Designing a minibinder against the ribonuclease VapC

The target is VapC from Actinomycetota, a ribonuclease of a family known from bacterial toxin-antitoxin systems.

Target sequence: MTRYLLDTNILLYARGGEHPYRDPCRATLLASRDGRLSLEASVEVVQEYAHVLLRRGDDRATILDEVDEVRAMLRLLEFDTDVLTVTTELLWSYADLGVRDAVHAATAIEADIDRVLSTDRVFDLVHEVNRVDPTDPELMPRS

Starting binder, a helical protein of 86 residues: MKREMDRDDLEEVLLAVFQSMPEDRRRFLLENGNGYDIVWRLLMDDDLEDVLEELGFEIKWAYNIAFDVTEEEAEEYKERFEESLQ

Structure prediction before any mutation:
Amino acid sequence: MTRYLLDTNILLYARGGEHPYRDPCRATLLASRDGRLSLEASVEVVQEYAHVLLRRGDDRATILDEVDEVRAMLRLLEFDTDVLTVTTELLWSYADLGVRDAVHAATAIEADIDRVLSTDRVFDLVHEVNRVDPTDPELMPRS
Amino acid sequence: MKREMDRDDLEEVLLAVFQSMPEDRRRFLLENGNGYDIVWRLLMDDDLEDVLEELGFEIKWAYNIAFDVTEEEAEEYKERFEESLQ
Repeated sequence: MTRYLLDTNILLYARGGEHPYRDPCRATLLASRDGRLSLEASVEVVQEYAHVLLRRGDDRATILDEVDEVRAMLRLLEFDTDVLTVTTELLWSYADLGVRDAVHAATAIEADIDRVLSTDRVFDLVHEVNRVDPTDPELMPRS
Repeated sequence: MKREMDRDDLEEVLLAVFQSMPEDRRRFLLENGNGYDIVWRLLMDDDLEDVLEELGFEIKWAYNIAFDVTEEEAEEYKERFEESLQ
């Protein structure tokens, strides 16, 4: 089963207002929970998502419930010093790559995941990975 | 002291954050992101809190509005950012 490393924006679209990416992102997360798709993410995705919810004013109980739901949908990968080393190499190689995006790309590289599920075309600049749009029919080619 | 925000207020805040960036980074964002992605990148920018404080808004209103922004509204924000480069 093909493995995809998830960017935080997938969660934002799935939980957000009406948008063409909303239902595709929801479908990929449901498929991952059900074992029909292999979505993985850095633990930093959970931190980023929780940060957004805190800034939105959600109470702690609500945030922790959301964290539990995300953990049920994704296999989480560690952010360790090996990932950090690759992160800094990517930041050196790609001047336009932000630190958070570099962490996600580095996590994919270290886990031998060559596909990044993201709406953000910044990942198209990173030669070590291949960005997959959430609307791509290849995500769920056969049911 | 701080006032409730509407979507026009969010546009003003995000424009101010966008304009605080170097020109090459501003152009990069517009070339590589749809409106919704750009909105979230600006909300995560380090300058956001300073802009909100200067304009008198609570951060929670910006985030609440942003979650409900539609594709059409986000692209309108992006158009405003593109105009600011001209």

The site on VapC includes a hydrophobic patch at L12, Y13 and V52, next to a loop running from G16 to P20. Around these lie the basic R55 and R56, the acidic D96, D101 and D120, and the nonpolar V122 and L125.

All structures and effects here come from computation, and none has been measured in an experiment. Mutations are always in the binder. Each mutant is made from the best design so far, the template, and is compared with it.

We begin with W to F at position 40, in helix 3, and computed binding drops sharply. The tryptophan lies against the target's L12 and V52, while the mutant cannot be placed on VapC with any confidence. The smaller ring may leave this hydrophobic patch underfilled. We keep the starting design.

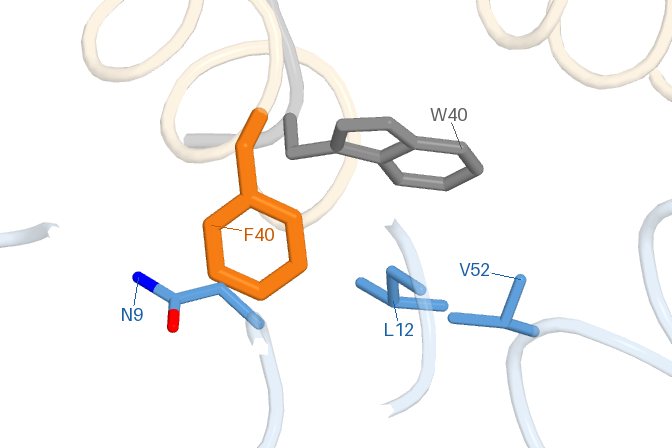
W to F at position 40 near the target's N9, L12 and V52, with the old side chain in gray, the new one in orange and target residues in blue. In every panel, a dashed line is a polar contact in that particular model; a bond that most other predictions lack is treated as absent in the text.

Next come I to V at position 59 and N to K at position 64, both in helix 5. Computed binding hardly moves. The shorter valine only grazes the target's R55, and the lysine stays against R56 but gives up the asparagine's hydrogen bond to its backbone. Either these contacts matter little or the effects cancel. Neither mutation is retained.

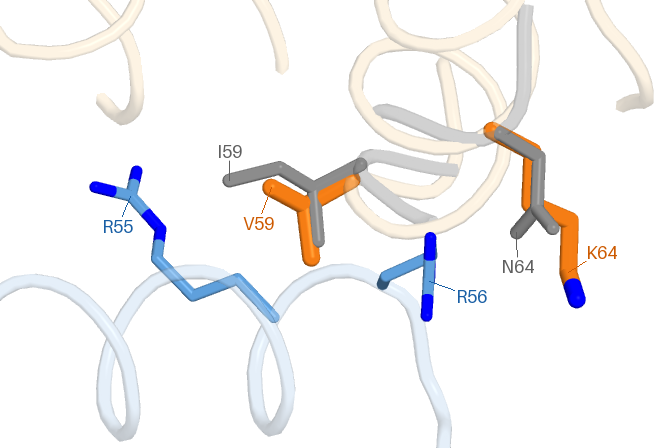
I to V at position 59 and N to K at position 64, with the target's R55 and R56.

A triple mutant combines N to Y at position 32, Y to S at position 36 and K to P at position 60, and it is expected to help. In helix 2, the asparagine scarcely reached VapC, whereas Y32 rests on the target's R121 and L125. In helix 3, S36 preserves contact with the target's Y13 and H19 and adds a hydrogen bond to H19. P60 still meets the target's R56, without bringing a positive charge to it.

Elsewhere, the binder's D37 gains a backbone hydrogen bond to the target's Y13, while its N34 and Y63 lose hydrogen bonds. Any of the three mutations could account for the net gain, and together they form the new template.

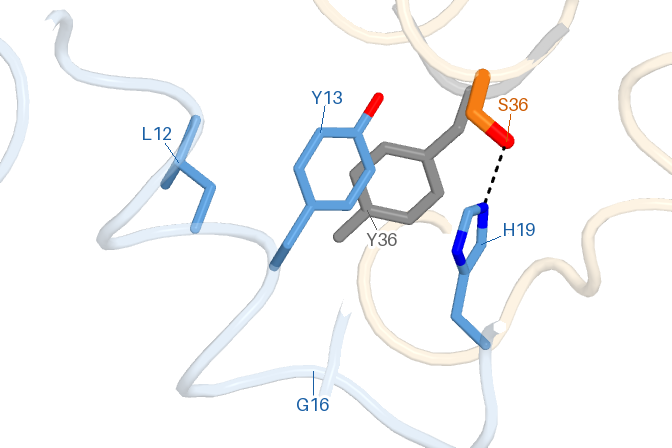
Y to S at position 36, with the target's L12, Y13, G16 and H19.

On this template we repeat W to F at position 40, and computed binding goes down. This time there is a model to inspect. The tryptophan spans the target's L12, Y13 and V52, whereas phenylalanine touches N9, L12 and Y13 and no longer reaches V52. This suggests that the larger ring is needed to bridge the patch, so W40 stays.

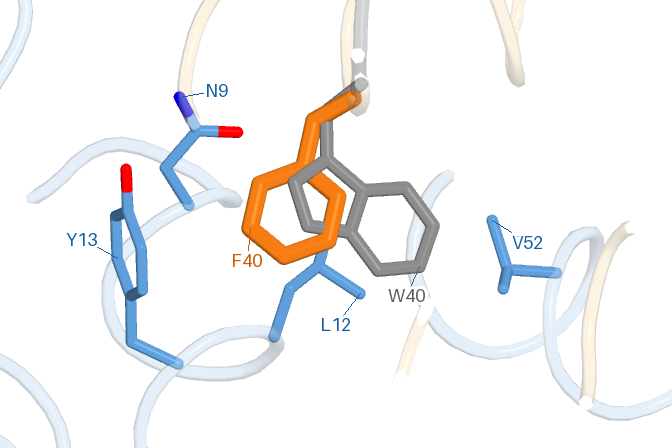
W to F at position 40, with the target's N9, L12, Y13 and V52.

Now take D to N at position 37 with F to I at position 67. The pair is expected to hurt badly, and no reliable complex emerges. In the template, D37 hydrogen bonds to the target's Y13 and T119, and F67 nestles among L12, R15, G16, V52 and R56. Asparagine changes the hydrogen bonding on offer, and isoleucine lacks a broad, flat ring. We cannot apportion the damage, and both are discarded.

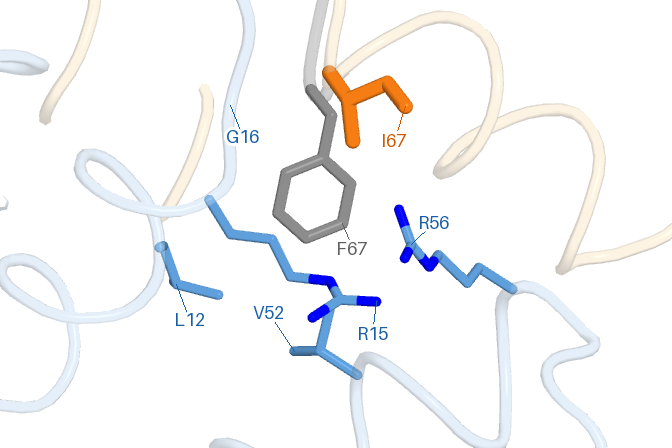
F to I at position 67, laid onto the template's pose, with the target's L12, R15, G16, V52 and R56.

With R to K at position 41 and N to K at position 64, computed binding goes up. The lysine in helix 3 forms the same salt bridges as the arginine, to the target's D101 and D120, so this acidic pair still has a positive partner. K64 again touches the target's R56 without the old hydrogen bond. The contacts do not explain the improvement, and neither mutation can take sole credit. Both enter the template.

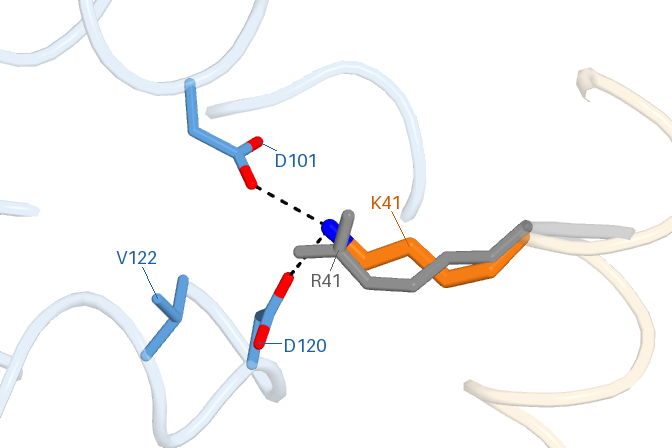
R to K at position 41, with the target's D101, D120 and V122.

R to K at position 27, in helix 2, leaves computed binding essentially unchanged. Neither side chain makes lasting contact with VapC, and the charge is conserved, so there is little to gain or lose. We keep the arginine.

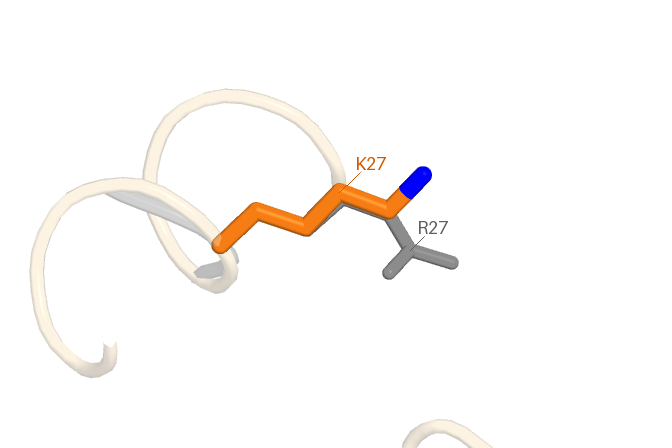
R to K at position 27, with no target residue close enough to be drawn.

For I to W at position 59 together with K to D at position 64, computed binding falls steeply. Position 59 still touches the target's R55, and position 64 still touches R56, so the contacts offer no explanation. The tryptophan may be too bulky, or the aspartate may fit poorly despite its complementary charge. The template is unchanged.

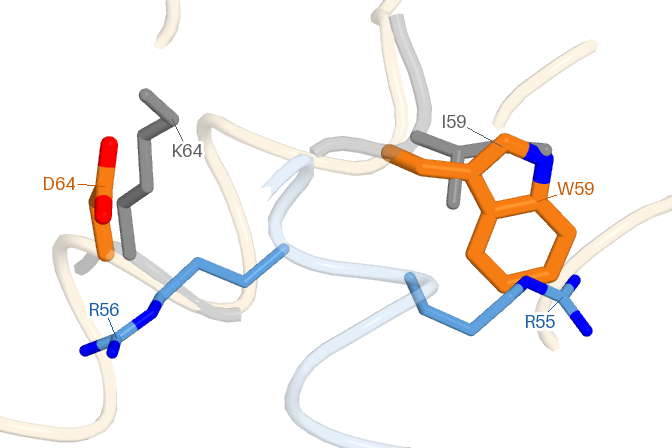
I to W at position 59 and K to D at position 64, with the target's R55 and R56.

M to Q at position 44 with Y to W at position 63 is expected to hurt. In this template's model, M44 makes a backbone hydrogen bond to the target's R100, while the glutamine has no stable contact. W63 meets the target's V52, R55 and R56, as the tyrosine did. However, the binder's W40 loses V52, and its Y32 and N34 lose hydrogen bonds, hinting at a wider shift in the fit. We take neither forward.

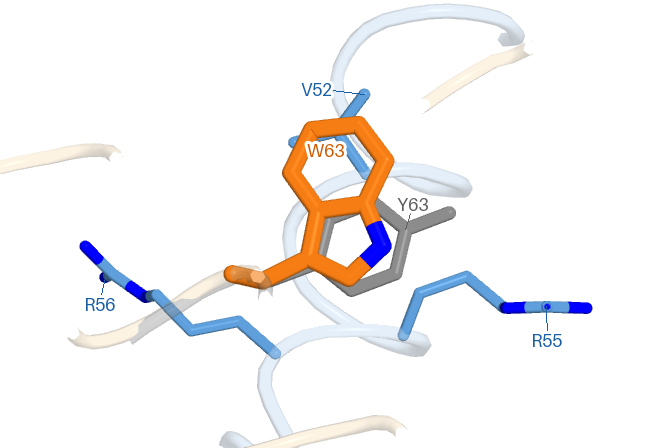
Y to W at position 63, with the target's V52, R55 and R56.

Then comes E to D at position 49, in helix 4, and computed binding rises. The aspartate keeps the salt bridge to the target's R55 while making less surface contact with it. The binder's Y63 regains its hydrogen bond to R55, although Y32 loses a backbone one to R121. Perhaps the shorter acid holds R55 where the tyrosine can also engage it. This mutant becomes the template.

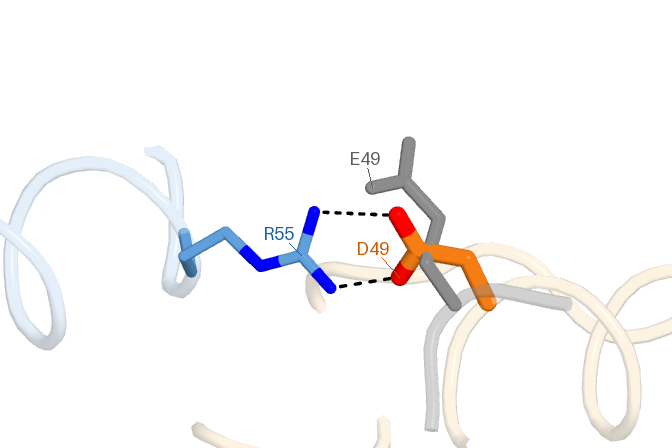
E to D at position 49, with the target's R55.

Combining S to A at position 36, D to N at position 37 and I to H at position 59 is expected to hurt severely. The complex cannot be modelled with confidence. Alanine lacks the hydroxyl that serine offers the target's H19, and histidine puts a polar ring beside R55. The template's D37 hydrogen bonds to the target's N9, Y13 and T119, although it lies near the like-charged D120. Both mutants carrying N37 lose a dependable pose, which casts suspicion on it, but it never appears alone. All three mutations are dropped.

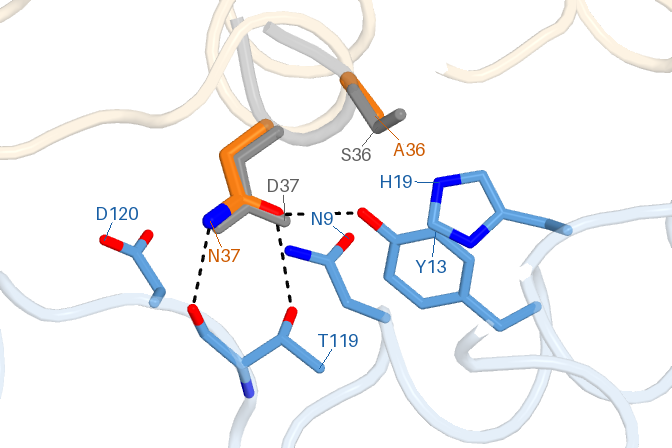
S to A at position 36 and D to N at position 37, with the target's N9, Y13, H19, T119 and D120.

F to S at position 28, in helix 2, is expected to make little difference. The phenylalanine covers the target's D96, V122 and L125, while serine reaches only D96 and hydrogen bonds to it. The binder's Y32 picks up D96 and V122, which may compensate for the missing ring. With nothing gained, F28 remains.

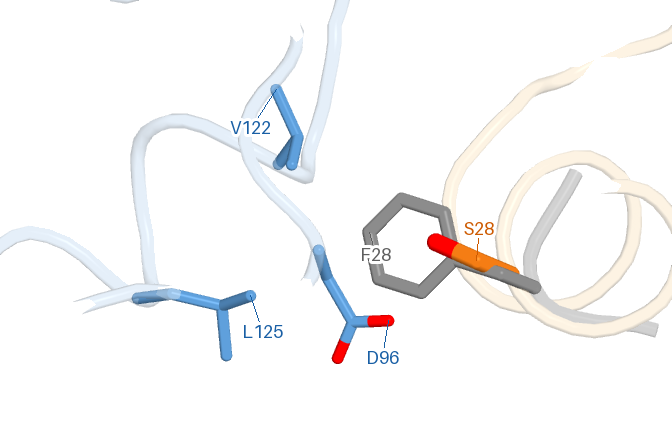
F to S at position 28, with the target's D96, V122 and L125.

When we change F to M at position 67, in helix 5, computed binding goes down a long way. Methionine retains the target's R15 and R56 and the backbone hydrogen bond with G17, but loses L12, G16 and V52. A slender, flexible chain apparently cannot fill this hollow as the ring does. Since the mutation stands alone, it shows that this side chain matters, and we keep F67.

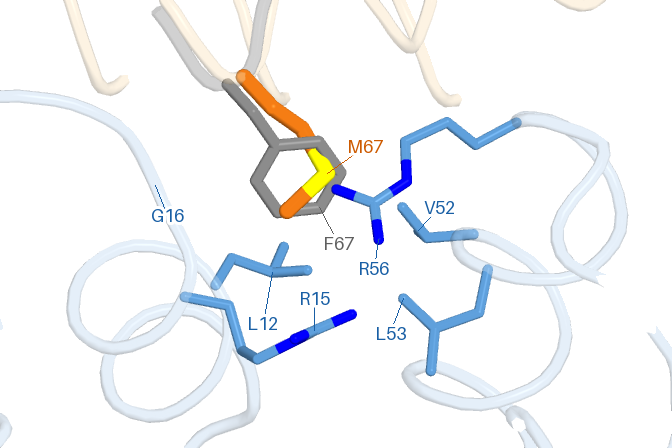
F to M at position 67, with the target's L12, R15, G16, V52, L53 and R56.

Computed binding holds roughly level with M to G at position 44 and I to V at position 59. The methionine now lies against the target's V52, and glycine gives up that contact, though the binder's Y63 moves in to touch V52. Valine still reaches the target's R55. Both positions seem to tolerate something smaller, but the template stands.

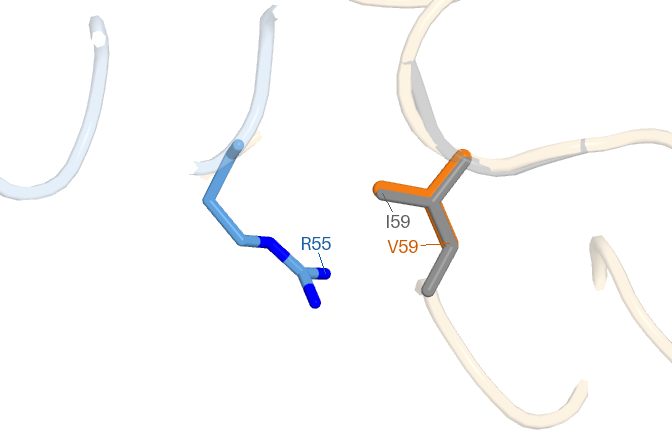
I to V at position 59, with the target's R55.

F to Y at position 28 with W to K at position 40 is expected to hurt a great deal. The tyrosine loses the target's L125 but hydrogen bonds to the backbone of D96. The lysine keeps L12 and Y13, loses V52 and brings a charge to a hydrophobic patch. Given that position 28 accepts serine while position 40 suffers even with phenylalanine, the lysine is the likelier cause. Neither is adopted.

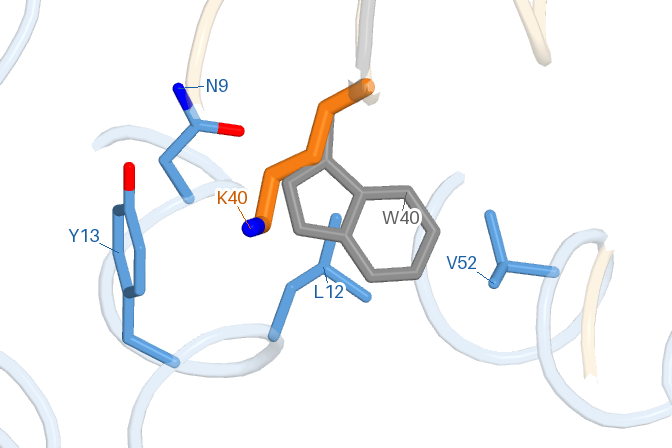
W to K at position 40, with the target's N9, L12, Y13 and V52.

Another mutant carries F to M at position 28, Y to V at position 63 and K to E at position 64, and computed binding declines. M28 touches only the target's D96, with the binder's Y32 taking up V122. V63 stays against the target's R55 and R56 but cannot supply the tyrosine's hydrogen bond, and E64 still meets R56. The lost bond may contribute, though the effects cannot be separated. We stay with the template.

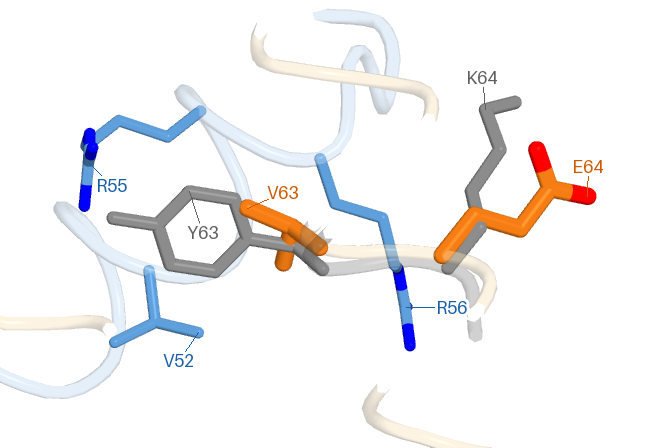
Y to V at position 63 and K to E at position 64, with the target's V52, R55 and R56.

With S to I at position 36 and E to I at position 71, in helix 6, computed binding takes a large fall. Both original residues touch the target's H19, and both isoleucines lose it and meet Y21 instead. I36 keeps the target's Y13, and I71 keeps P20. Leaving the histidine without its hydrogen bond and polar neighbours is a plausible cause. The pair is set aside.

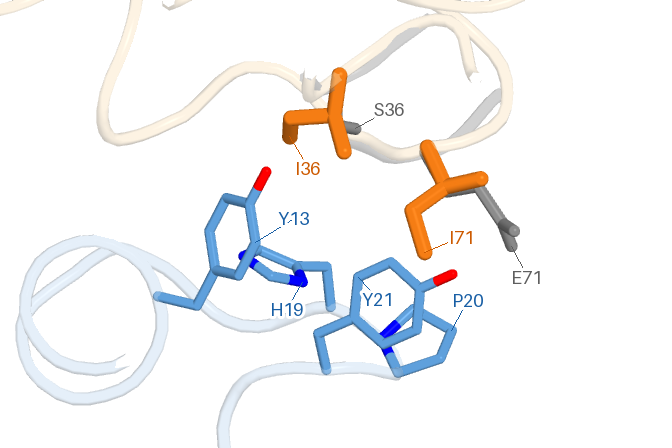
S to I at position 36 and E to I at position 71, with the target's Y13, H19, P20 and Y21.

E to Y at position 31 with D to N at position 49 is expected to hurt substantially. Position 31 keeps its hydrogen bond to the target's R121, which runs through the backbone. The neutral N49, however, loses the salt bridge and only brushes the target's R55. That points toward the missing charge, although the tyrosine may contribute. Neither mutation is kept.

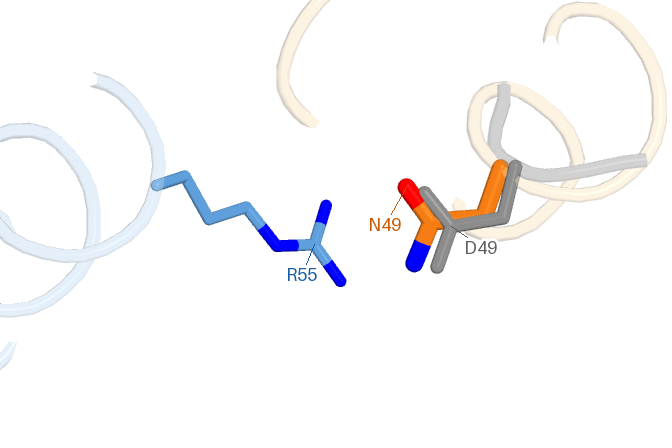
D to N at position 49, with the target's R55.

The best design overall is therefore the template that gained D49, and it also differs from the start by Y32, S36, K41, P60 and K64. Its predicted binding is far better than that of the starting design, and its interface is modelled with confidence.

Final binder sequence: MKREMDRDDLEEVLLAVFQSMPEDRRRFLLEYGNGSDIVWKLLMDDDLDDVLEELGFEIPWAYKIAFDVTEEEAEEYKERFEESLQ

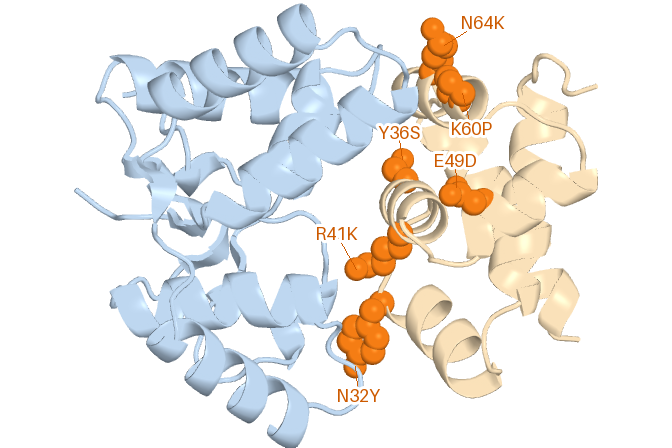
The whole final complex, with the target in pale blue, the binder in pale orange and the side chains that differ from the start as orange spheres.

So what does VapC want from a binder? Most clearly, the predictions favor aromatic anchors on the target's L12 and V52, with tryptophan at binder position 40 and phenylalanine at 67. They favor a short acid at 49 for the target's R55. On less direct evidence, they also favor tyrosine at 63 beside that arginine, aspartate at 37 for the target's N9, Y13 and T119, and a positive residue at 41 for D101 and D120. Serine at 36 and glutamate at 71 appear to suit the target's H19, while Y32, P60 and K64 are supported only in combination with other mutations.

Binder positions 27, 28, 44 and 59 tolerate some smaller side chains. The predictions argue against shrinking either aromatic anchor and, more tentatively, against putting a charge at 40, neutralizing 37 or 49, placing an acid at 64, or replacing the polar partners of the target's H19 with hydrophobic residues.